Antibody Fv mutations at the interface with CutA

The target was the cation tolerance protein CutA from Pseudomonadota.

Target sequence: MSSFAMSTHHQIIYCTCPDKEAAKKLAQGLVENHLAACVNIIPGLTSVYPWQGKIETDNEVLLLIKTRSECFPALENYIQTHHPYELPEIVAVPIEQGAKQYLDWVSEWVDTSH

Starting Fv, numbered sequentially along each chain: VH: QVQLVQSGAEVKKPGSSVKVSCKASGYTFTKYLIHWVRQAPGQGLEWMGWIGIDVGITQYNEKFKGRVTITADKSTSTAYMELSSLRSEDTAVYYCARYGMDDAYWGQGTTVTVSS VL: DIQMTQSPSSLSASVGDRVTITCKASQNIRLLLAWYQQKPGKAPKSLISSASTLQSGVPSRFSGSGSGTDFTLTISSLQPEDFATYFCQQSLLLPFTFGQGTKVEIK

The two are predicted to dock like this:
């Protein structure tokens, strides 16, 4: 029985934070540790979701994290161990197309080889 | 100030189980993971797993597969580590720790001795 | 699992000496390395996180450097209270793993 696997690719990872302070700390740590090349921090997010039997409405901050697919396991671990939420939103979307020089720049920063 | 206070030393027979407690104070218990780490006599440190307090999500070192269970009780601000099917090589000091972005805080350790 | 290898296993030094301890990871762990100090019968104490960030209350004679696979803890002028065992730890991937330790003893 063979397993299905995607080839390596560039990703945008969506992650929400409760406030700008948490978002800045995570973004800086991700970039400094070469787990992402760029993190956009987008304020003004209104989140609506079920939690503990209620529908919650909260103001949050959105991170758009640019990286490569092979960074995801370490990136997920970093976020899970440093995020203020126990169950943070960490969702990856493959980048179908991007400007070559931009994607190369992302790859150079997050390079996993020695 | 942040404190993690662990239960007292235990002496156990092979094949039995031990449950070590870790009572937290001085911070919002649900906002941080609790990790468990052990240290055999004269040996280095070994990570066992962590628990997120609010939902109860756990991650375990696969070395202890099926033998370790980490739980928490929010009402008492206490985390627990249970290790089953004890062997003599499980003789160690067991620590709970709160790792944060800025600091790590450690319990005082609980000595578990496994002998026949 | 990511293996963490420290050198030396032990060393003898005098008060005032510059002490250097190295830690080598079996694969690139970026900057996700911490250093701990442990005295006999005590829990470990955090010294450095993210390879070089000095923890609160830790004397400035402690410093860390390196990235990727090769990391160094330096004590610029050894003090009597610095005689202890030092551990590195990686936090890139689960399971988190520690070096075997370096014991620093009085000469």
């Amino acid at each position: 029985m063979s397993s299905f696997a995607m080839s390596t690719h560039h990703q945008i990872i969506y992650c929400t934070c409760p406030d700008k302070e948490a978002a800045k700390k995570l973004a800086q740590g991700l970039v400094e540790n070469h787990l992402a090349a760029c993190v956009n921090i987008i304020p003004g997010l209104t989140s609506v979701y079920p939690w503990q039997g209620k529908i919650e409405t909260d103001n949050e901050v959105l991170l758009l994290i640019k990286t490569r697919s092979e960074c995801f396991p370490a990136l997920e671990n970093y976020i899970q161990t440093h995020h203020p939420y126990e169950l943070p939103e960490i969702v990856a979307v493959p980048i179908e197309q991007g400007a070559k020089q931009y994607l190369d720049w992302v790859s150079e920063w997050v390079d996993t080889s020695h | 100030q942040v404190q993690l206070v662990q239960s007292g030393a235990e002496v156990k027979k092979p094949g039995s189980s031990v449950k070590v407690s870790c009572k937290a104070s001085g911070y919002t218990f649900t906002k941080y993971l609790i990790h468990w780490v052990r240290q055999a006599p004269g040996q280095g440190l070994e990570w066992m797993g962590w628990i997120g307090i609010d939902v109860g999500i756990t991650q375990y070192n696969e070395k202890f597969k099926g033998r370790v269970t980490i739980t928490a009780d929010k009402s008492t601000s206490t985390a627990y580590m249970e290790l089953s099917s004890l062997r003599s090589e499980d003789t160690a000091v067991y620590y709970c720790a709160r790792y944060g972005m800025d600091d790590a805080y450690w319990g005082q350790g609980t000595t578990v001795t496994v002998s026949s | 699992d990511i293996q963490m290898t420290q050198s030396p296993s032990s060393l003898s030094a005098s008060v005032g000496d510059r002490v250097t301890i190295t830690c080598k990871a079996s694969q690139n762990i970026r900057l996700l390395l911490a250093w701990y100090q442990q005295k006999p019968g005590k829990a470990p104490k955090s010294l450095i996180s993210s390879a070089s960030t000095l923890q609160s209350g830790v004397p400035s004679r402690f410093s860390g450097s390196g990235s990727g696979t090769d990391f160094t803890l330096t004590i610029s002028s050894l003090q009597p209270e610095d005689f202890a065992t030092y551990f590195c730890q990686q936090s890139l991937l689960l399971p988190f793993t520690f070096g075997q330790g370096t014991k620093v003893e009085i000469k």

All structures and changes in binding described here were predicted by computation, and none was measured experimentally.

The first candidate changed light-chain phenylalanine 96 to tyrosine and was favored by the calculation. In CDR-L3, Phe96 had packed against CutA Asn77 and Thr81, whereas the tyrosine only grazed them. A salt bridge between heavy-chain Asp102 and CutA Lys25 also disappeared, so these contacts did not explain the gain. The candidate became the parent, the design on which further mutations were made and against which they were judged.

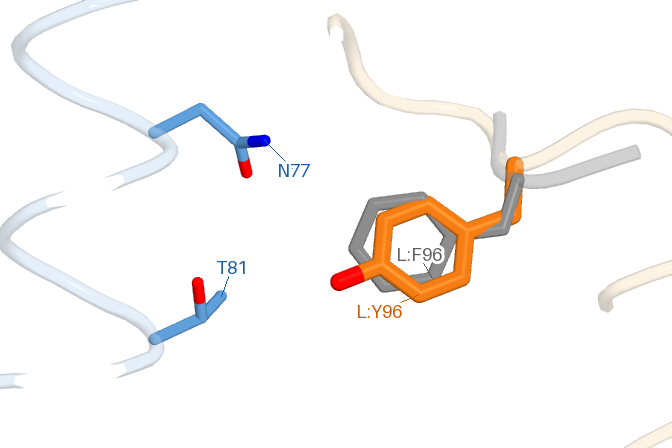
Light-chain phenylalanine 96 (gray) to tyrosine (orange), with CutA Asn77 and Thr81 (blue). Throughout, dashed lines are the polar contacts of just the one model drawn; only those that persist from model to model count as bonds in the text.

The second candidate combined light-chain leucine 31 to isoleucine, leucine 32 to glycine and tyrosine 96 to glutamate. The calculation disfavored it. In the parent's CDR-L1, Leu31 had brushed CutA Glu32 and Asn33, while Leu32 rested against CutA Asn33 and Tyr78. No reliable pose emerged for the candidate. Removing the Leu32 side chain or replacing a ring with a charge could have been costly, but the effects could not be separated.

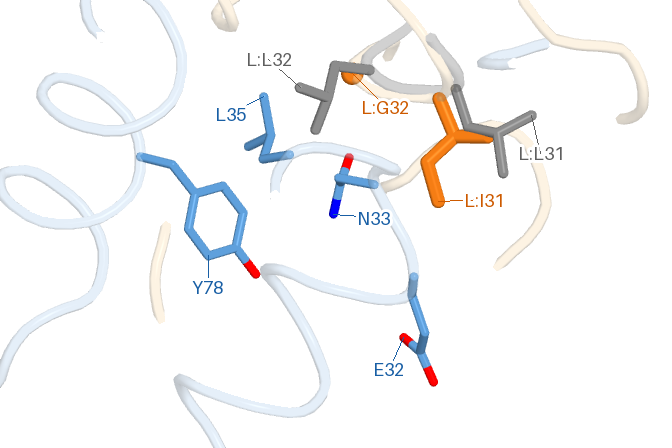
Light-chain leucine 31 to isoleucine and leucine 32 to glycine, with CutA Glu32, Asn33, Leu35 and Tyr78.

Changing heavy-chain leucine 33 to glutamate left the prediction about the same. Both side chains packed against CutA Thr81 from CDR-H1, which suggested that glutamate's methylene groups could stand in for leucine there. The parent was kept.

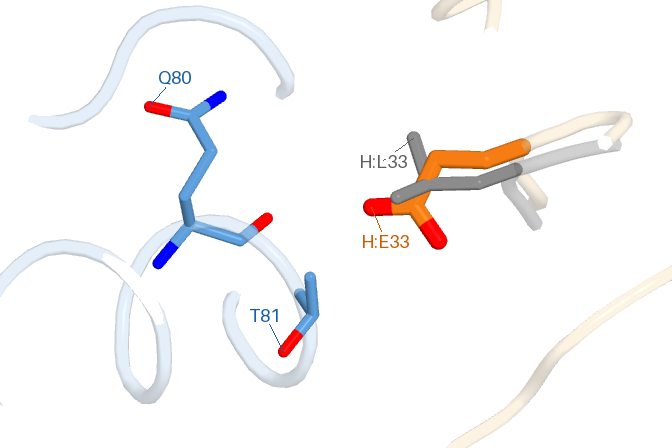
Heavy-chain leucine 33 to glutamate, with CutA Gln80 and Thr81.

Heavy-chain glycine 52 to aspartate was strongly disfavored by the calculation. This CDR-H2 glycine had lain just within reach of CutA Glu86, which was hydrogen-bonded to the loop's backbone, and the mutated Fv could not be placed with confidence. Aspartate probably crowded the loop or repelled the glutamate.

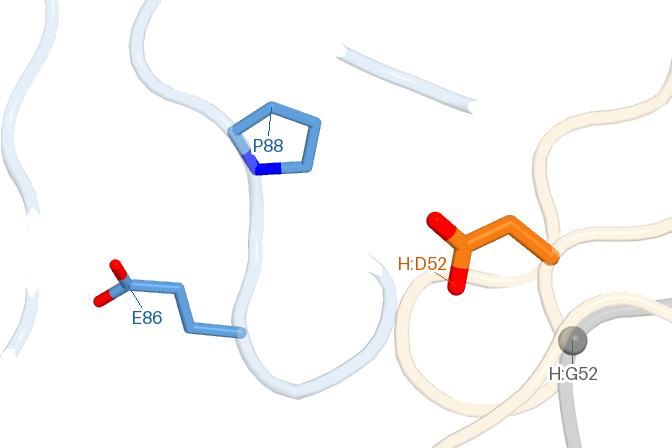
Heavy-chain glycine 52 to aspartate, with CutA Glu86 and Pro88.

The next candidate joined heavy-chain aspartate 54 to glutamate with light-chain leucine 32 to histidine and serine 91 to threonine. It was strongly disfavored. In the parent, heavy-chain Asp54 and light-chain Ser91 had made backbone hydrogen bonds to CutA Glu86 and Asn77, respectively. The more polar histidine may have been a poor replacement for leucine against CutA Tyr78, but with three mutations and no dependable pose, the cause remained open.

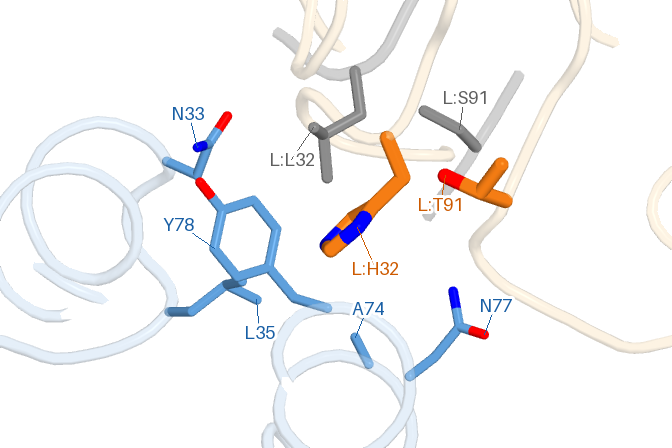
Light-chain leucine 32 to histidine and serine 91 to threonine, with CutA Asn33, Leu35, Ala74, Asn77 and Tyr78.

Heavy-chain isoleucine 53 to valine and aspartate 54 to threonine were then tried with light-chain leucine 31 to tyrosine, and the calculation favored the combination. Light-chain Tyr31 packed against CutA Asn33 and His34, whereas leucine had only skimmed CutA Glu32 and Asn33. Heavy-chain Thr54 kept the backbone hydrogen bond to CutA Glu86, while at heavy-chain 53 the corresponding bond gave way to a slight contact. The broader aromatic surface and the removal of a negative charge near CutA Glu86 were both plausible contributors. All three mutations were carried forward in the new parent.

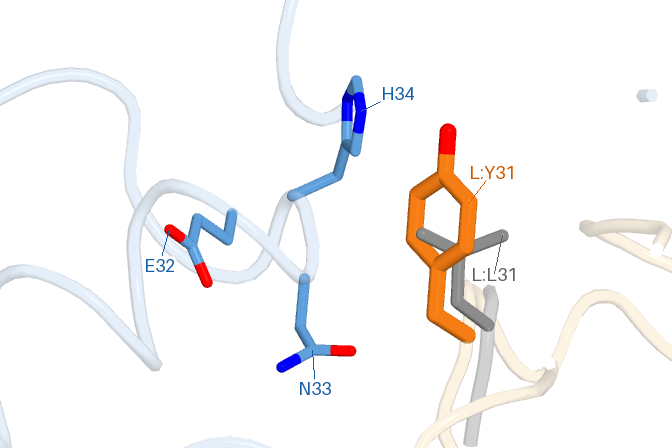
Light-chain leucine 31 to tyrosine, with CutA Glu32, Asn33 and His34.

A candidate carrying heavy-chain leucine 33 to valine, with light-chain arginine 30 to lysine and serine 91 to glutamate, was disfavored by the calculation. Light-chain Arg30 had hydrogen-bonded to the backbone of CutA Asn33 and His34, packing against both as well as CutA Leu35 and Thr112. Lysine bonded to the backbone of CutA His34 and Val110 and packed only against His34 and Leu35. Heavy-chain Val33 lost the packing against CutA Thr81, and light-chain Glu91 lost the backbone bond to CutA Asn77. New contacts from light-chain Leu32 to CutA Leu35 and from light-chain Ser50 to CutA Asn33 apparently did not compensate.

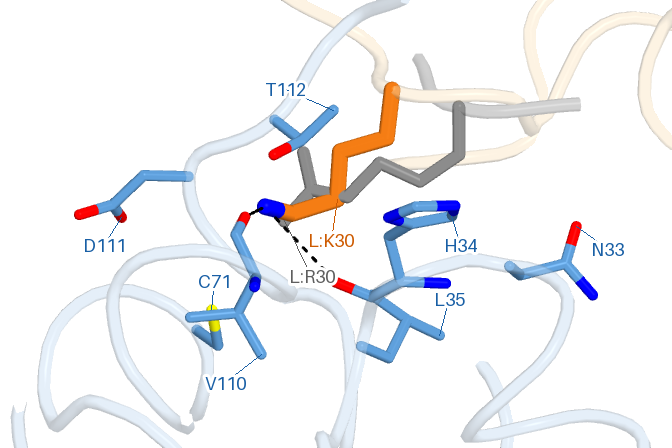
Light-chain arginine 30 to lysine, with CutA Asn33, His34, Leu35, Cys71, Val110, Asp111 and Thr112.

Light-chain arginine 30 to lysine was next combined with leucine 32 to glutamine and leucine 94 to histidine in the same chain. The calculation strongly disfavored this set, and gave no trustworthy pose. Light-chain Leu94 had packed against CutA Asn77, so two packing leucines became polar just as the arginine's hydrogen-bonding group was replaced. Any of these changes might have mattered.

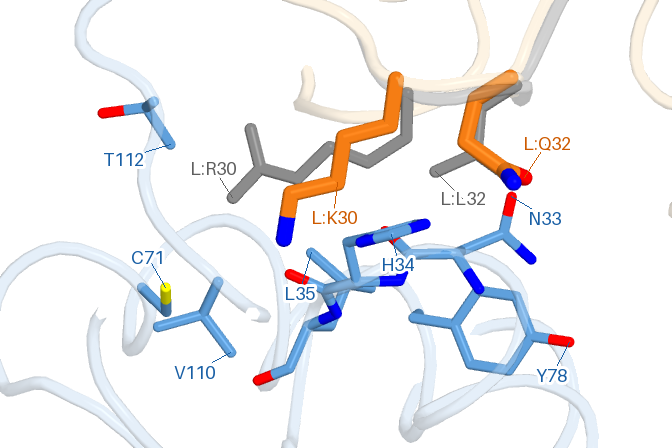
Light-chain arginine 30 to lysine and leucine 32 to glutamine, laid onto the parent's pose, with CutA Asn33, His34, Leu35, Cys71, Tyr78, Val110 and Thr112.

On its own, light-chain leucine 32 to phenylalanine was strongly disfavored. Leucine had fitted against CutA Asn33 and Tyr78, but with phenylalanine the complex could not be modelled confidently. Since both residues are hydrophobic, size and shape were the likely issue, with too little room for a rigid ring.

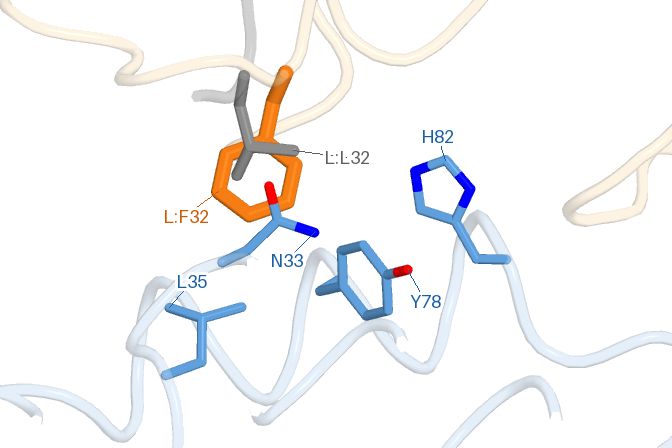
Light-chain leucine 32 to phenylalanine, with CutA Asn33, Leu35, Tyr78 and His82.

Mutating light-chain asparagine 28 to valine was disfavored by the calculation. Valine packed against CutA Thr112, which the asparagine had scarcely reached, and light-chain Leu32 gained packing against CutA Leu35. Light-chain Arg30 added a hydrogen bond to the backbone of CutA Val110 but stopped packing against CutA Asn33. The added contacts thus brought no predicted benefit, perhaps because a beta-branched residue constrained CDR-L1.

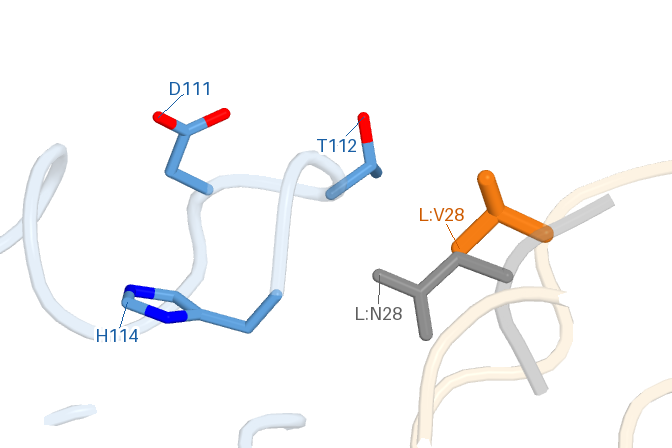
Light-chain asparagine 28 to valine, with CutA Asp111, Thr112 and His114.

Mutating light-chain asparagine 28 to glycine was favored by the calculation. Glycine itself made only glancing contact with CutA Thr112 and His114, but nearby light-chain Arg30 gained hydrogen bonds to the backbone of CutA Val110 and Asp111, plus a backbone-to-backbone bond with CutA His114. Heavy-chain Ile57 lost its packing against CutA Leu87. Glycine's flexibility may have let CDR-L1 settle against the target's C-terminal tail, an interpretation that also fitted the valine result. This candidate became the parent.

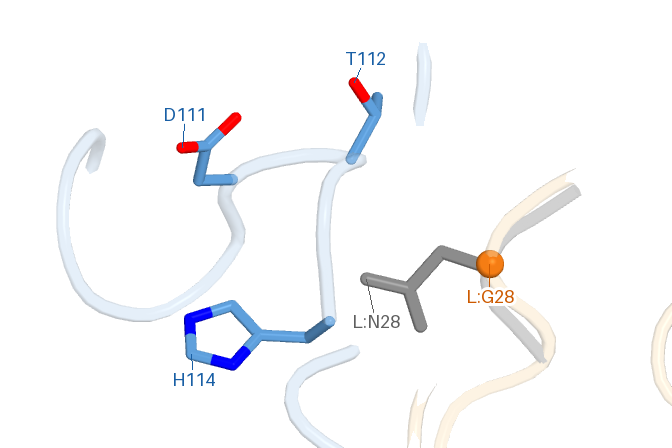
Light-chain asparagine 28 to glycine, with CutA Asp111, Thr112 and His114.

Heavy-chain glycine 56 to asparagine, together with light-chain leucine 32 to isoleucine and tyrosine 96 to methionine, was strongly disfavored. In this parent, heavy-chain Gly56 made a backbone hydrogen bond to CutA Glu86, and light-chain Tyr96 now hydrogen-bonded to CutA Asn77. Neither replacement held a consistent contact. Light-chain Ile32 still packed against CutA Asn33 but no longer against Tyr78. Heavy-chain Val55 and Ile57 each lost an interaction with CutA Glu86, and heavy-chain Leu33 lost its packing against CutA Thr81. These widespread losses seemed to outweigh new contacts from heavy-chain Thr54 to CutA Glu86 and from heavy-chain Ile57 to CutA Leu87, though no single mutation could be blamed.

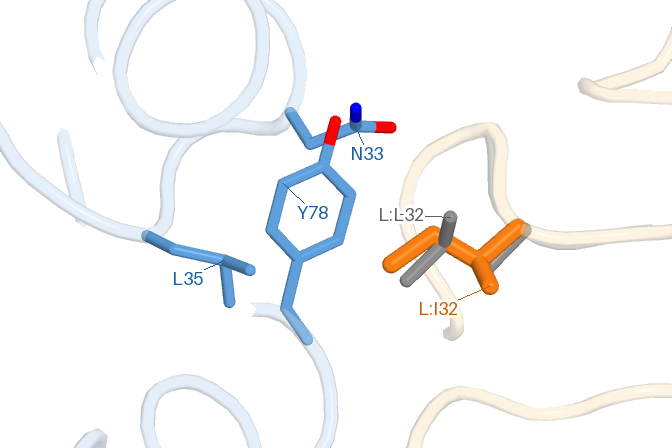
Light-chain leucine 32 to isoleucine, with CutA Asn33, Leu35 and Tyr78.

Light-chain tyrosine 31 to alanine came next, and the calculation strongly disfavored it. The tyrosine made only light contact with CutA Glu32, Asn33 and His34 in this parent, and alanine grazed Asn33 alone. However, neighboring light-chain Arg30 lost hydrogen bonds to the backbone of CutA Asn33 and His114, along with packing against CutA Leu35. The ring may therefore have helped to position the arginine. Heavy-chain Ile57 regained its packing against CutA Leu87, and heavy-chain Asp102 its salt bridge with CutA Lys25, without rescuing the candidate.

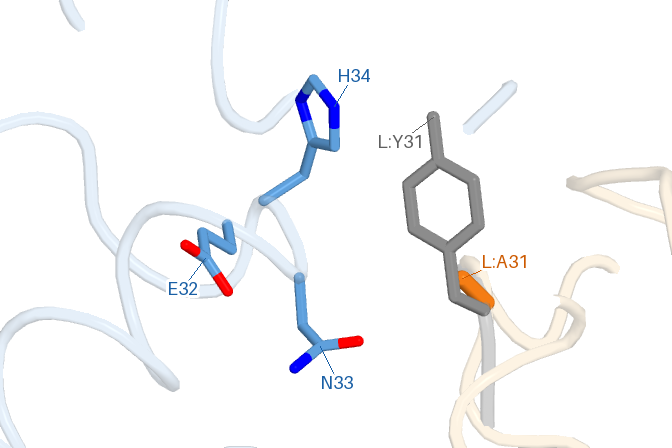
Light-chain tyrosine 31 to alanine, with CutA Glu32, Asn33 and His34.

Another candidate combined heavy-chain threonine 54 to glutamine with light-chain arginine 30 to glycine and leucine 93 to glutamine. It was strongly disfavored, and its placement on the target was uncertain. Light-chain Arg30 had bridged CutA's Asn33 to Leu35 segment and its tail, so removing that side chain was a likely cause. Yet light-chain Leu93 had packed against CutA Pro73 and Ala74, and heavy-chain Thr54 had made a backbone bond to CutA Glu86, so the glutamines could also have contributed.

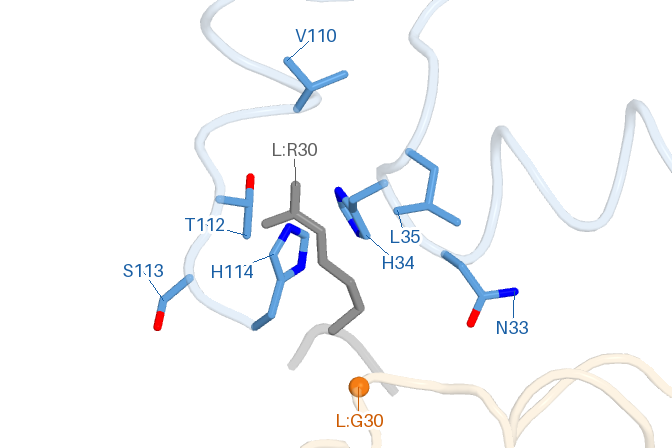
Light-chain arginine 30 to glycine, with CutA Asn33, His34, Leu35, Val110, Thr112, Ser113 and His114.

When heavy-chain methionine 101 was changed to glutamine, the result was strongly disfavored by the calculation. The CDR-H3 methionine had packed against CutA His82. Glutamine kept that contact, packed against CutA Lys25, and hydrogen-bonded to the backbone of that lysine and to CutA Tyr78. The contacts did not account for the outcome, although stripping water from a polar amide might have cost more than the new bonds returned.

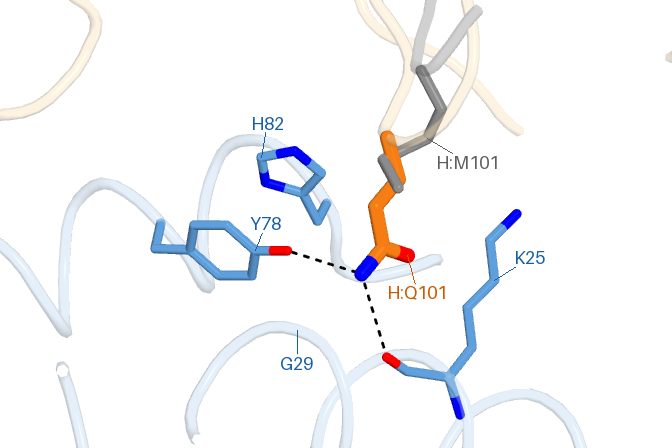
Heavy-chain methionine 101 to glutamine, with CutA Lys25, Gly29, Tyr78 and His82.

Light-chain leucine 92 to tyrosine was neither favored nor disfavored. Both residues packed against CutA Ala74 and made a backbone hydrogen bond to CutA Asn77, suggesting that this CDR-L3 position had room for a ring. Light-chain Arg30 lost its packing against CutA Leu35 and its backbone-to-backbone bond with CutA His114, at no evident net cost. The parent was retained.

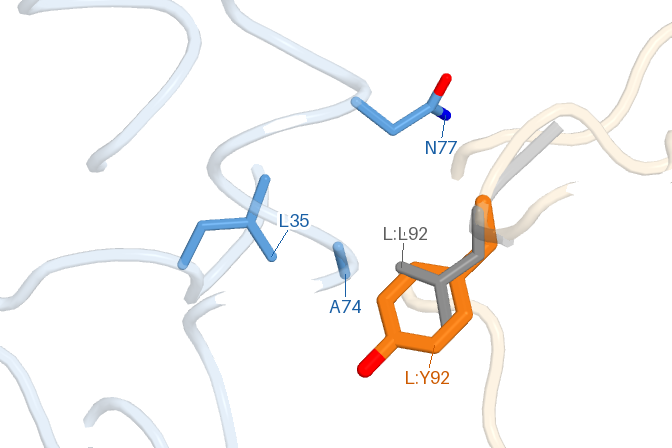
Light-chain leucine 92 to tyrosine, with CutA Leu35, Ala74 and Asn77.

Light-chain tyrosine 96 to serine was disfavored by the calculation. Tyrosine had hydrogen-bonded to CutA Asn77, whereas serine made no lasting contact with the target. Serine also carries a hydroxyl, but presumably on too short a side chain to span the gap.

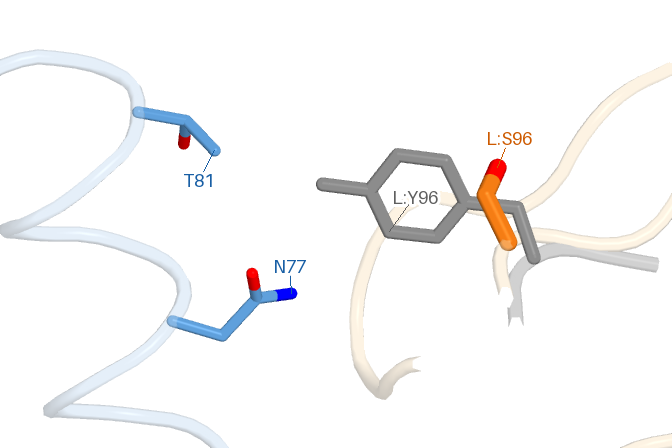
Light-chain tyrosine 96 to serine, with CutA Asn77 and Thr81.

The best design overall was the candidate that introduced light-chain asparagine 28 to glycine. It also carried light-chain leucine 31 to tyrosine and phenylalanine 96 to tyrosine, and heavy-chain isoleucine 53 to valine and aspartate 54 to threonine. The calculation strongly favored it over the starting Fv, and its interface was predicted with moderate confidence.

Final Fv: VH: QVQLVQSGAEVKKPGSSVKVSCKASGYTFTKYLIHWVRQAPGQGLEWMGWIGVTVGITQYNEKFKGRVTITADKSTSTAYMELSSLRSEDTAVYYCARYGMDDAYWGQGTTVTVSS VL: DIQMTQSPSSLSASVGDRVTITCKASQGIRYLLAWYQQKPGKAPKSLISSASTLQSGVPSRFSGSGSGTDFTLTISSLQPEDFATYFCQQSLLLPYTFGQGTKVEIK

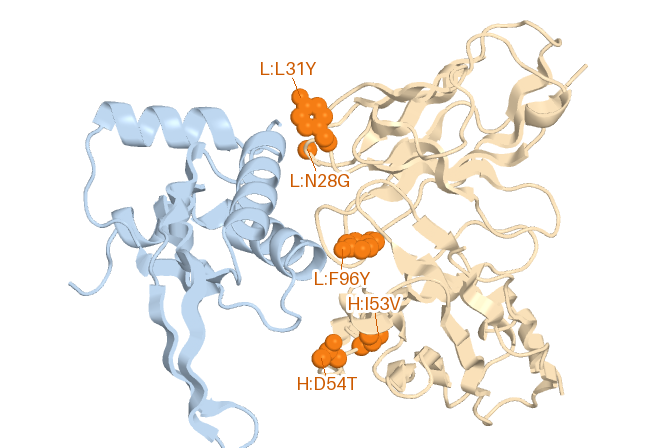
The final complex, with CutA in pale blue, the Fv in pale orange and the side chains that differ from the start as orange spheres.

Against this target, the predictions favored a CDR-L1 that reached both CutA's Asn33 to Leu35 segment and its C-terminal tail. In the light chain, that meant arginine at 30 to hydrogen-bond to the target backbone, apparently supported by a flexible glycine at 28 and a tyrosine ring at 31, although the arginine was never mutated alone. Leucine was preferred at light-chain 32, against CutA Asn33 and Tyr78. In CDR-L3, light-chain 91 and 92 supplied backbone bonds to CutA Asn77, and leucines 92 to 94 covered the target helix at Pro73, Ala74 and Asn77. Tyrosine, with its long reach and hydroxyl, was favored over phenylalanine and serine at light-chain 96.

In the heavy chain, the predictions favored glycine at 52 and an uncharged stretch from 54 to 57 offering its backbone to CutA Glu86, with Val55 against CutA Trp51 and a nonpolar methionine at 101 against CutA His82. Glutamate at heavy-chain 33 and tyrosine at light-chain 92 were tolerated without gain. The single mutations argued most strongly against aspartate at heavy-chain 52, glutamine at heavy-chain 101, alanine at light-chain 31 and phenylalanine at light-chain 32, and less strongly against valine at light-chain 28 and serine at light-chain 96.